# Mutating a minibinder against a minimal CRISPR polymerase domain-containing protein

The target was a minimal CRISPR polymerase domain-containing protein from an unclassified Flavobacterium, possibly represented here by a single domain.

Target sequence: MHNIYIRIDCDNVGDKIEFALYNDDPETAQKISDSIKINIKWLIDNMNQISKGKVLLIGSDDILFETNEEFFNIQKLENLRQEFFMKTNITLSIGVGISIIDALTNLNIAKISGKNRIILNRHSL

The site included a helical surface spanning I74 to Q82 and a strand running from R117 to H123. The binder was a 66-residue minibinder, so every residue numbered above 66 belongs to the target.

Starting binder: SEEYNRRREEKYEQAEREAEEVIRERKAAGDDSLFEITFTFGDDEDGDPEVSAEVHSDKGFVKKLN

Computed backbone of the complex, before any changes:
């Protein structure tokens, strides 16, 4: 049995909030912050629907999810990325691995590669 | 959409075949390294699915696939 770790980050949320503050518009900054909380709840609910696992960490605009390789499906995770964008106009960067450090590393690769993508590693043999 | 999902699945299968062929060729040439495939799932400029792969080993081999 192999665990699968999935780290999901909402792209550019901090930048959007900072932009609102630079425009002297804390009401919009607060609305963005509140919207992200709702969007994170949506992500958690949908992750639970597409796999049998658990949330290990809930951040303001990110989550870390643990599941089993038996229940992991990359096509469903890609569908989630697309659905989140259609719902929120926010893209996701996602790292997937067989350890937490692999998932974190792959998330960083997703971000430096241009965001809005899933990085997944697989060992051969 | 169903068409987007179908195209992504096709590209993933192609990327898998190409990466596995690279590993198979390395092993046939006597490379006994531990190999890993890193897949990137994203979108191209037109919003169509894009799947790419990179093969690397614990001994320094790296090959990016288109």
């Amino acid at each position: 049995m192999h665990n699968i770790y999935i780290r999901i980050d909402c792209d550019n949320v901090g930048d959007k909030i900072e932009f609102a503050l630079y425009n002297d518009d804390p009401e919009t900054a607060q609305k963005i912050s509140d919207s992200i909380k709702i969007n994170i709840k949506w992500l958690i609910d949908n992750m639970n629907q597409i796999s049998k696992g658990k949330v290990l960490l809930i951040g303001s605009d990110d989550i870390l999810f643990e599941t089993n390789e038996e229940f992991f499906n990359i096509q469903k995770l890609e569908n989630l990325r697309q659905e989140f964008f259609m719902k929120t106009n926010i893209t996701l960067s996602i790292g997937v691995g067989i350890s937490i450090i692999d998932a974190l590393t792959n998330l960083n690769i997703a971000k430096i590669s241009g965001k809005n993508r899933i990085i997944l590693n697989r060992h051969s043999l | 959409s169903e068409e987007y999902n179908r195209r992504r699945e096709e590209k993933y299968e192609q990327a898998e075949r190409e990466a596995e062929e690279v590993i198979r060729e390395r092993k046939a040439a006597g490379d006994d390294s531990l190999f890993e495939i890193t897949f990137t799932f994203g979108d191209d400029e037109d919003g169509d699915p894009e799947v790419s792969a990179e093969v690397h080993s614990d001994k320094g081999f790296v090959k990016k696939l288109n």

The binder's first strand paired with the target's strand through the backbones of F35, I37, F39 and F41, while its first helix faced target I74, Q75, E78, N79, Q82 and R122. Each step mutated the best design so far, called the reference. All structures and binding effects were predicted by computation, with no experimental measurements.

## Step 1: R8M/E20D/G42A

Given R8M/E20D/G42A, the variant was expected to surpass the starting design in binding the target. Binder R8 had hydrogen-bonded to target Q75 and N79, whereas M8 lay against Q75 and E78. D20 preserved the salt bridge to target R122, and A42 rested on target R117, which glycine had hardly reached. Added nonpolar contact may have outweighed the lost hydrogen bonds, though no mutation was tested alone. All three were carried forward.

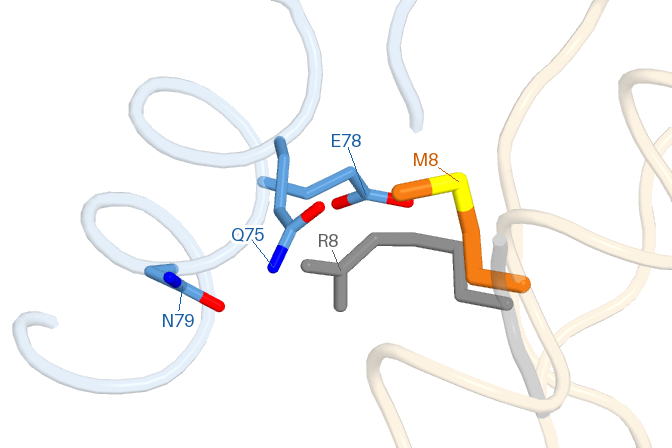
R8M near target Q75, E78 and N79, with the old side chain gray, the new one orange and target residues blue. Throughout, dashed lines are the polar contacts of just the one model drawn; only those that persist from model to model count as bonds in the text.

## Step 2: E16Y/I37Y/F41I

With the reference as the baseline, E16Y/I37Y/F41I sharply lowered predicted affinity. Binder E16 had formed a salt bridge with target R122, I37 had paired with that residue's backbone, and the F41 ring had sat against target I74, E78 and I118. The variant could not be placed reliably on the target, so its new contacts were unknown, and it was dropped.

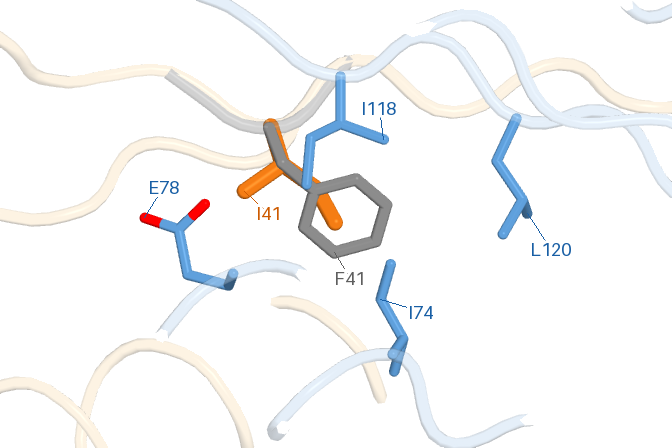
F41I beside target I74, E78, I118 and L120.

## Step 3: F35I/E36P

F35I/E36P was modelled as unfavorable for binding. Binder I35 still paired with target S124, but P36 gave up the glutamate's hydrogen bond to target N121 and touched only H123. Proline also lacks a backbone NH and generally suits strands poorly, which may have offset new packing nearby. The reference stood.

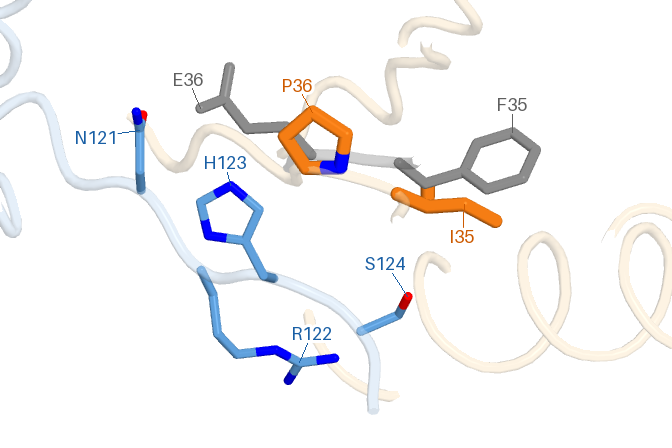
E36P and F35I along target N121, R122, H123 and S124.

## Step 4: Y4L/F41K

On this prediction, Y4L/F41K would have made binding much weaker. Leucine could not reproduce the hydrogen bond from binder Y4 to target Q82, and lysine put a charge where F41 had covered the nonpolar target residues I74 and I118. No dependable complex emerged, and the variant was discarded. Both replacements of F41 had ended this way, suggesting that the ring mattered, although other mutations accompanied each.

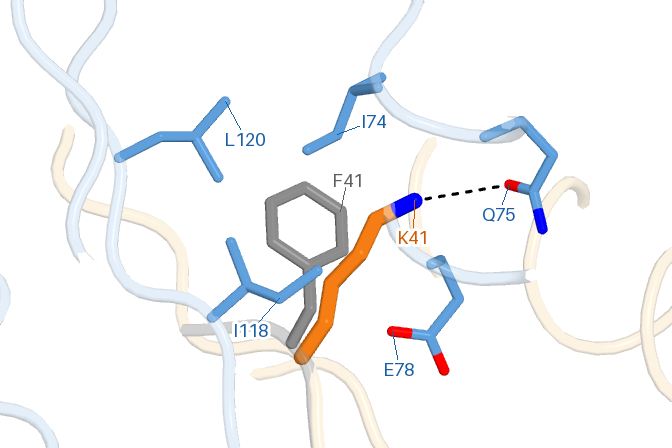
F41K near target I74, Q75, E78, I118 and L120.

## Step 5: D20W/T38W

With D20W/T38W, the variant was expected to fall far short of the reference. Binder T38 had only grazed the target strand, while W38 pressed against target I109 and N121. W20 reached target S124 but forfeited the R122 salt bridge. The added surface apparently did not repay the lost charge pair or the cost of fitting two bulky rings, and neither was kept.

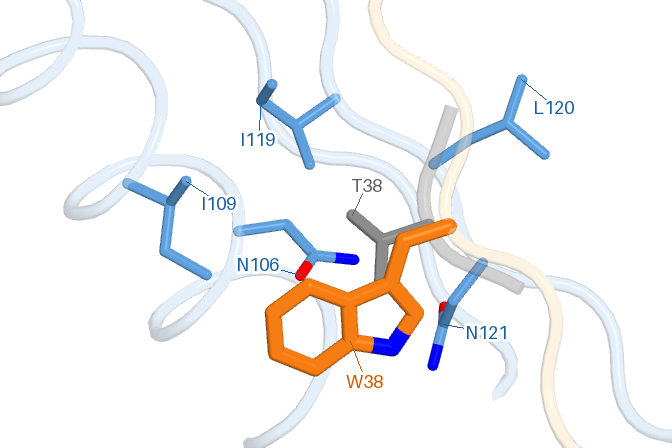
T38W near target N106, I109, I119, L120 and N121.

## Step 6: E9T/D20W/D43Q

Relative to the reference, E9T/D20W/D43Q reduced computed affinity. Binder T9 gained a hydrogen bond to target Q75, but W20 again lacked the R122 salt bridge. Neutral Q43 lost the aspartate's salt bridge to target R81 and its hydrogen bond to Q82. Leaving both arginines without these acidic partners was a plausible cause, and the variant was set aside.

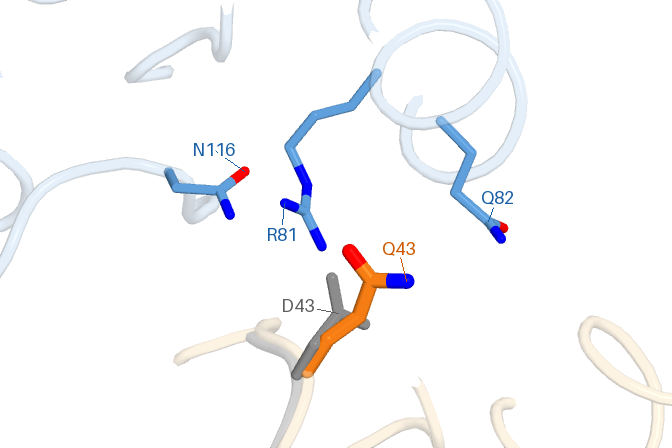
D43Q beside target R81, Q82 and N116.

## Step 7: T38I/H56Y

T38I/H56Y was predicted to be favorable for binding. Like the threonine before it, binder I38 only brushed the target strand, though it now also approached target I109. Position 56, on the binder's second strand, had no lasting target contact as either residue. Isoleucine and tyrosine both suit strands and might have steadied the binder's sheet, but the contacts did little to explain the gain. This variant became the reference.

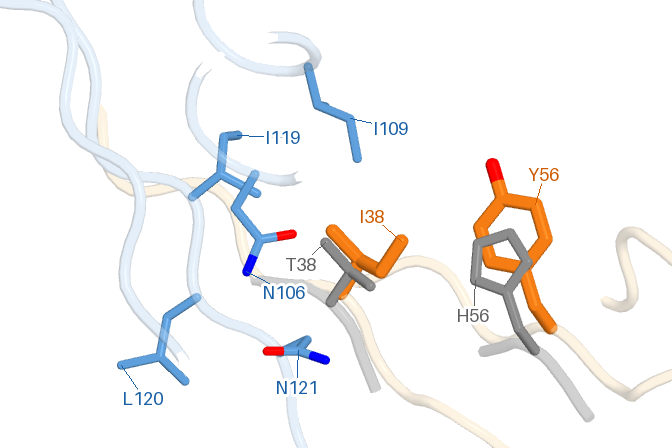
T38I and H56Y, with target N106, I109, I119, L120 and N121.

## Step 8: E9D/A15L/S52I

According to the model, E9D/A15L/S52I would have made binding stronger. Binder E9 had scarcely met target Q75, whereas the shorter D9 nestled against it and formed a hydrogen bond. Binder N5 also regained a hydrogen bond to target N79. Positions 15 and 52 made no persistent target contact before or after, so any benefit from their larger nonpolar side chains probably arose within the binder. All three mutations entered the reference.

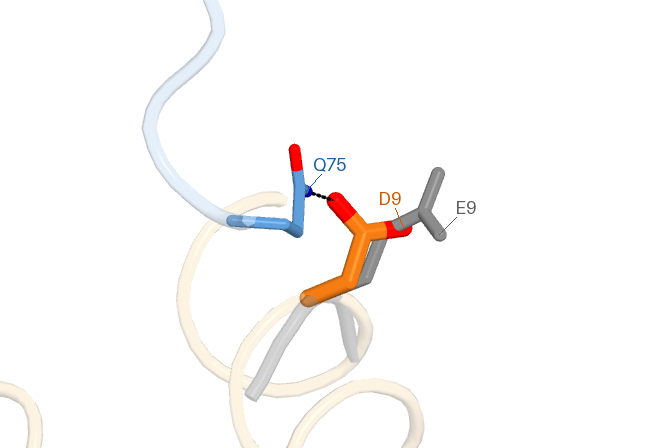
E9D next to target Q75.

## Step 9: D9Q/I38N/Y56W

Given D9Q/I38N/Y56W, the variant was expected to bind less well than the reference. Binder Q9 still touched target Q75 but lost the hydrogen bond. Polar N38 no longer approached target I109 or I119, and W56, like Y56, had no stable target contact. Binder M8 also slipped off target I74. These small losses may have added up, and the reference was retained.

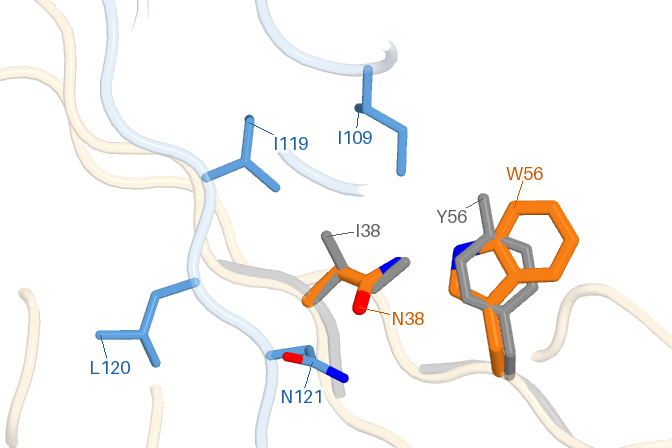
I38N and Y56W, with target I109, I119, L120 and N121.

## Step 10: D20A/T40N/A42V

Against the reference, D20A/T40N/A42V lowered predicted affinity. Binder N40 exchanged threonine's packing on target R117 for a hydrogen bond and stayed against I119, while V42 touched R117 as alanine had. The clearest loss was the salt bridge to target R122, which A20 could not form. The new hydrogen bond apparently did not compensate, and the variant was dropped.

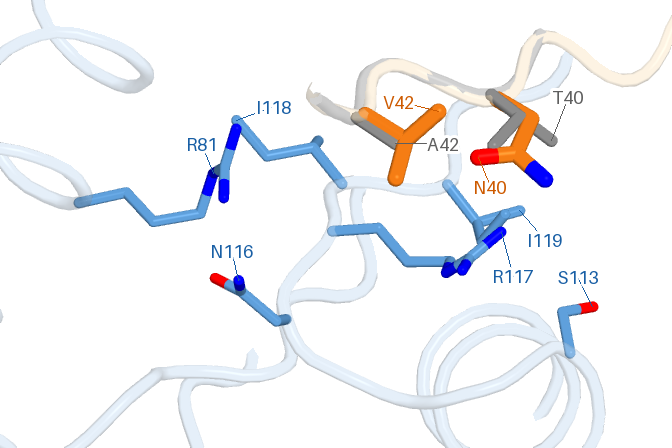
T40N and A42V near target R81, S113, N116, R117, I118 and I119.

## Step 11: D9E/Y12F/E50H

D9E/Y12F/E50H was computed to be unfavorable for binding. Binder F12 covered target I74 as tyrosine had, and position 50 remained out of steady contact. E9, like Q9, lacked the hydrogen bond to target Q75, suggesting that these longer side chains fitted the gap less well. Binder Y4 also lost its hold on target E78. None of the mutations was kept.

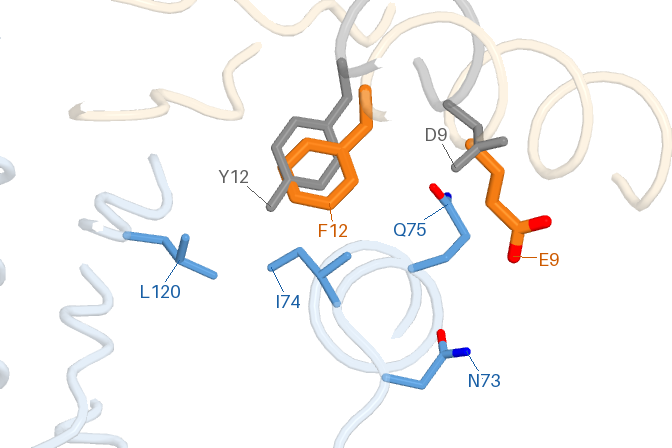
D9E and Y12F beside target N73, I74, Q75 and L120.

## Step 12: Y12L/E36D/I37K

On this prediction, Y12L/E36D/I37K would have weakened binding greatly. Binder L12 hardly reached target I74, which M8 also left, and D36 hydrogen-bonded to target H123 in place of N121. K37 preserved the backbone pairing but brought a positive charge against target R122, whose salt bridge with binder D20 disappeared. Both the exposure of I74 and the added charge could have contributed. The reference stayed.

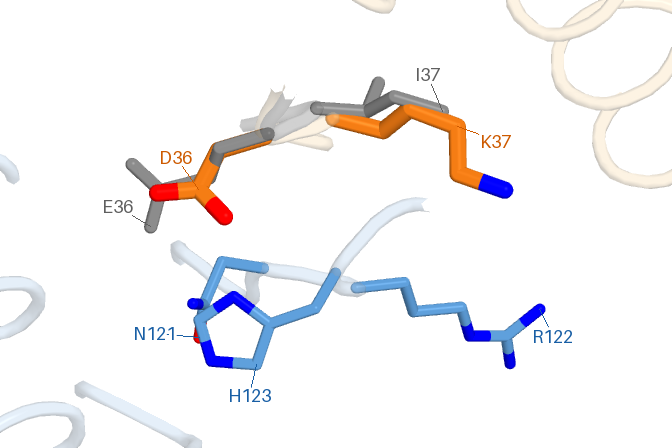
E36D and I37K along target N121, R122 and H123.

## Step 13: M8N/F39L/A42S

With M8N/F39L/A42S, binding was expected to fall well below that of the reference. Binder M8 had spanned target I74, Q75 and E78, but the short, polar N8 only skimmed Q75, and Y4 lost its hydrogen bonds to target E78 and Q82. L39 still paired with target L120, and S42 still met R117. The damage therefore appeared mainly along the binder's helix, though removing the F39 ring might also have disturbed the fold. The variant was discarded.

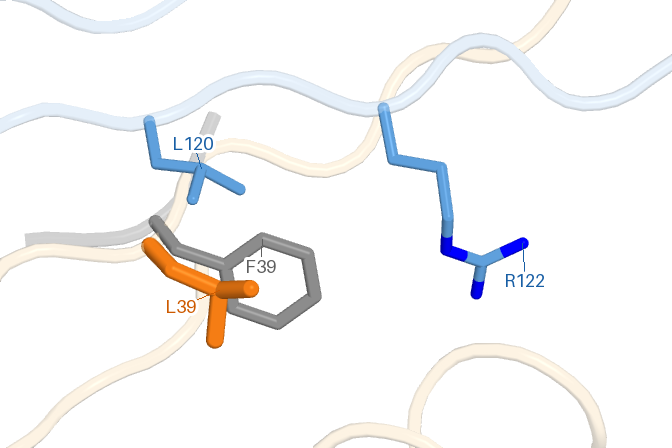
F39L near target L120 and R122.

## Step 14: D20E/F35Y/D43Y

Compared with the reference, D20E/F35Y/D43Y cut modelled affinity steeply. Binder Y35 kept the backbone pairing with target S124. Y43 lay against target R81 and Q82 and hydrogen-bonded to the latter, but could not form the R81 salt bridge. E20 made no lasting contact, although it had bridged to target R122 in the starting design, so its reach seemed to depend on its surroundings. Losing both charge pairs probably hurt, and the variant was not kept.

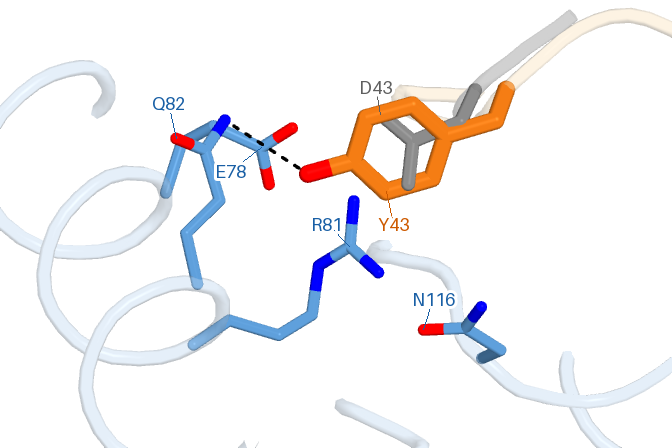
D43Y beside target E78, R81, Q82 and N116.

## Step 15: E16L/D20S/E36D

E16L/D20S/E36D was predicted to be strongly unfavorable for binding. Binder position 16 only grazed target R122 as either residue, while S20 abandoned the salt bridge to it. D36 again traded target N121 for a hydrogen bond to H123. Removing two acids near R122 likely left its positive charge poorly complemented. The reference was unchanged.

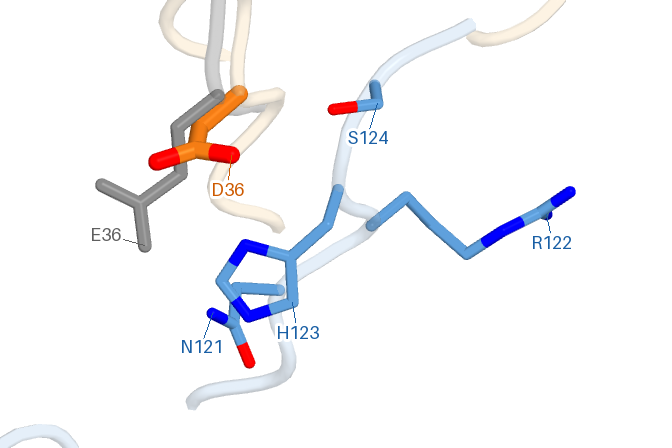
E36D near target N121, R122, H123 and S124.

## Step 16: M8L/I37R/F39M

In the model, M8L/I37R/F39M made binding far weaker. Binder L8 touched target Q75 and E78 but missed I74. M39 held the backbone pairing and added side-chain contact with target L120. R37 also stayed paired, but set its positive charge close to target R122. Together with the I37K variant, this suggested repulsion, although neither substitution was isolated. The variant was dropped.

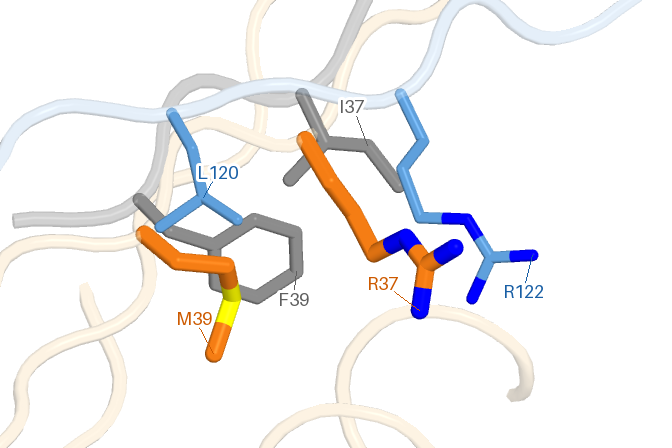
I37R and F39M beside target L120 and R122.

## Step 17: M8R/Q14R/D43E

Given M8R/Q14R/D43E, the variant was expected to trail the reference in binding. Binder R8 hydrogen-bonded to target N79 but gave up methionine's packing on I74 and Q75, and D9 lost its bond to Q75. Position 14 had no steady target contact either way. E43 kept the salt bridge to target R81 but lost the hydrogen bond to Q82, hinting that length mattered there as well as charge. The reference held.

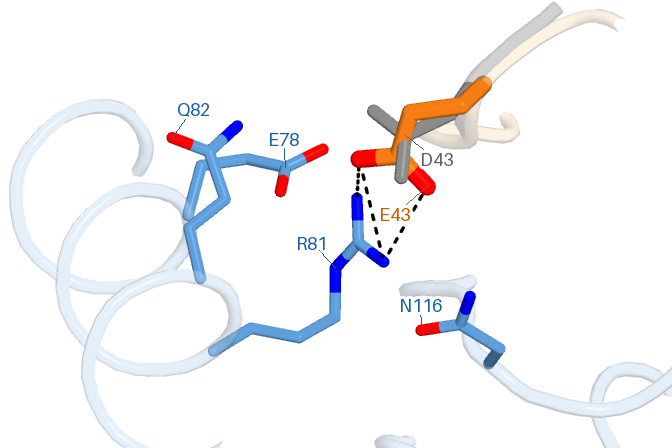
D43E near target E78, R81, Q82 and N116.

## Step 18: K27A/E36H

With the reference as the baseline, K27A/E36H decreased predicted affinity. Binder K27 had hydrogen-bonded to the backbone of target L125, which alanine's methyl group could not do. H36 removed a like-charge approach to target D102 and still touched H123, but lost the hydrogen bond to N121. The lost bonds seemed to outweigh any electrostatic relief, and neither mutation was retained.

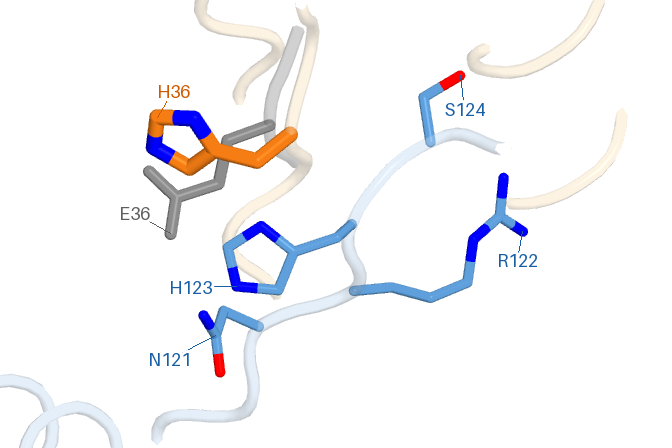
E36H along target N121, R122, H123 and S124.

## Step 19: M8Q/Y12W

M8Q/Y12W was modelled as unfavorable for binding. The larger binder W12 covered target L120 as well as I74, but Q8 met only Q75, leaving I74 and E78. Binder Y4 and N5 also lost their hydrogen bonds to target E78 and N79. The extra aromatic contact apparently could not offset a more loosely seated helix, and the variant was set aside.

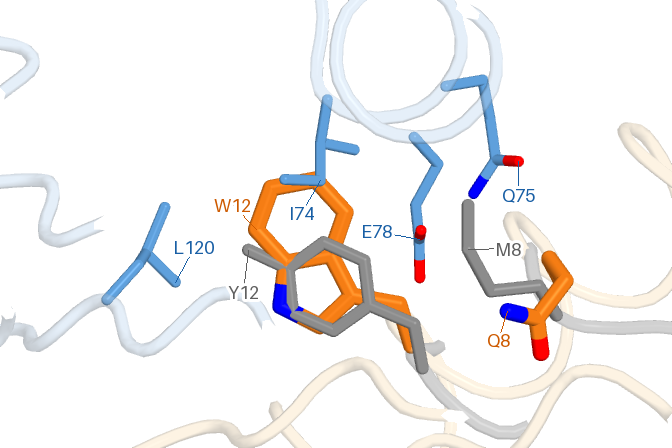
M8Q and Y12W near target I74, Q75, E78 and L120.

## The resulting design

The best design was the reference established in step 8, carrying R8M/E9D/A15L/E20D/T38I/G42A/S52I/H56Y. Its interface was modelled with confidence, and it was predicted to bind far better than the starting design.

Final binder: SEEYNRRMDEKYEQLEREADEVIRERKAAGDDSLFEIIFTFADDEDGDPEVIAEVYSDKGFVKKLN

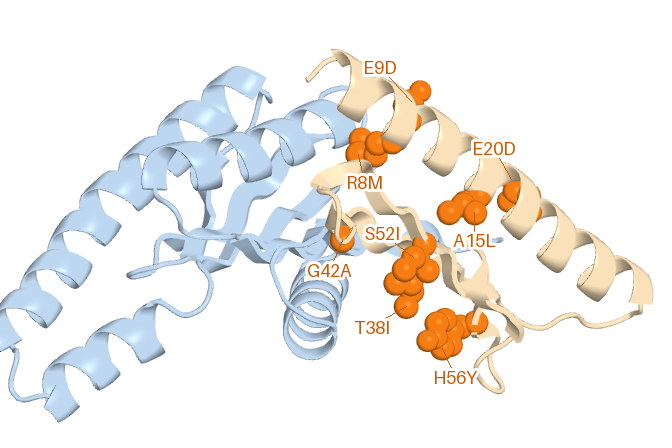
The whole final complex, with the target pale blue, the binder pale orange and side chains that differ from the start shown as orange spheres.

## What this target wants from a binder

Because mutations came in groups, the preferences at single positions remained inferences. The predictions favored a binder strand paired with target S124, R122, L120 and I118 through positions 35, 37, 39 and 41. They favored F41 over target I74 and I118, uncharged I37 beside R122, moderately sized I38, and T40 and A42 against R117. E36 was preferred, probably for its bond to target N121, despite nearby D102.

On the binder's helix, the predictions favored methionine at position 8 and tyrosine at 12, both reaching target I74. Around them, Y4, N5, the short D9 and K27 supplied hydrogen bonds. Aspartates at binder positions 20 and 43 matched target R122 and R81. L15, I52 and Y56 accompanied predicted gains without steady target contact.

The predictions argued against removing those aspartates, replacing the F41 ring, or putting a positive charge at 37, proline at 36 or a polar residue at 8. Extra bulk also offered no predicted advantage in variants that lost existing salt bridges or hydrogen bonds.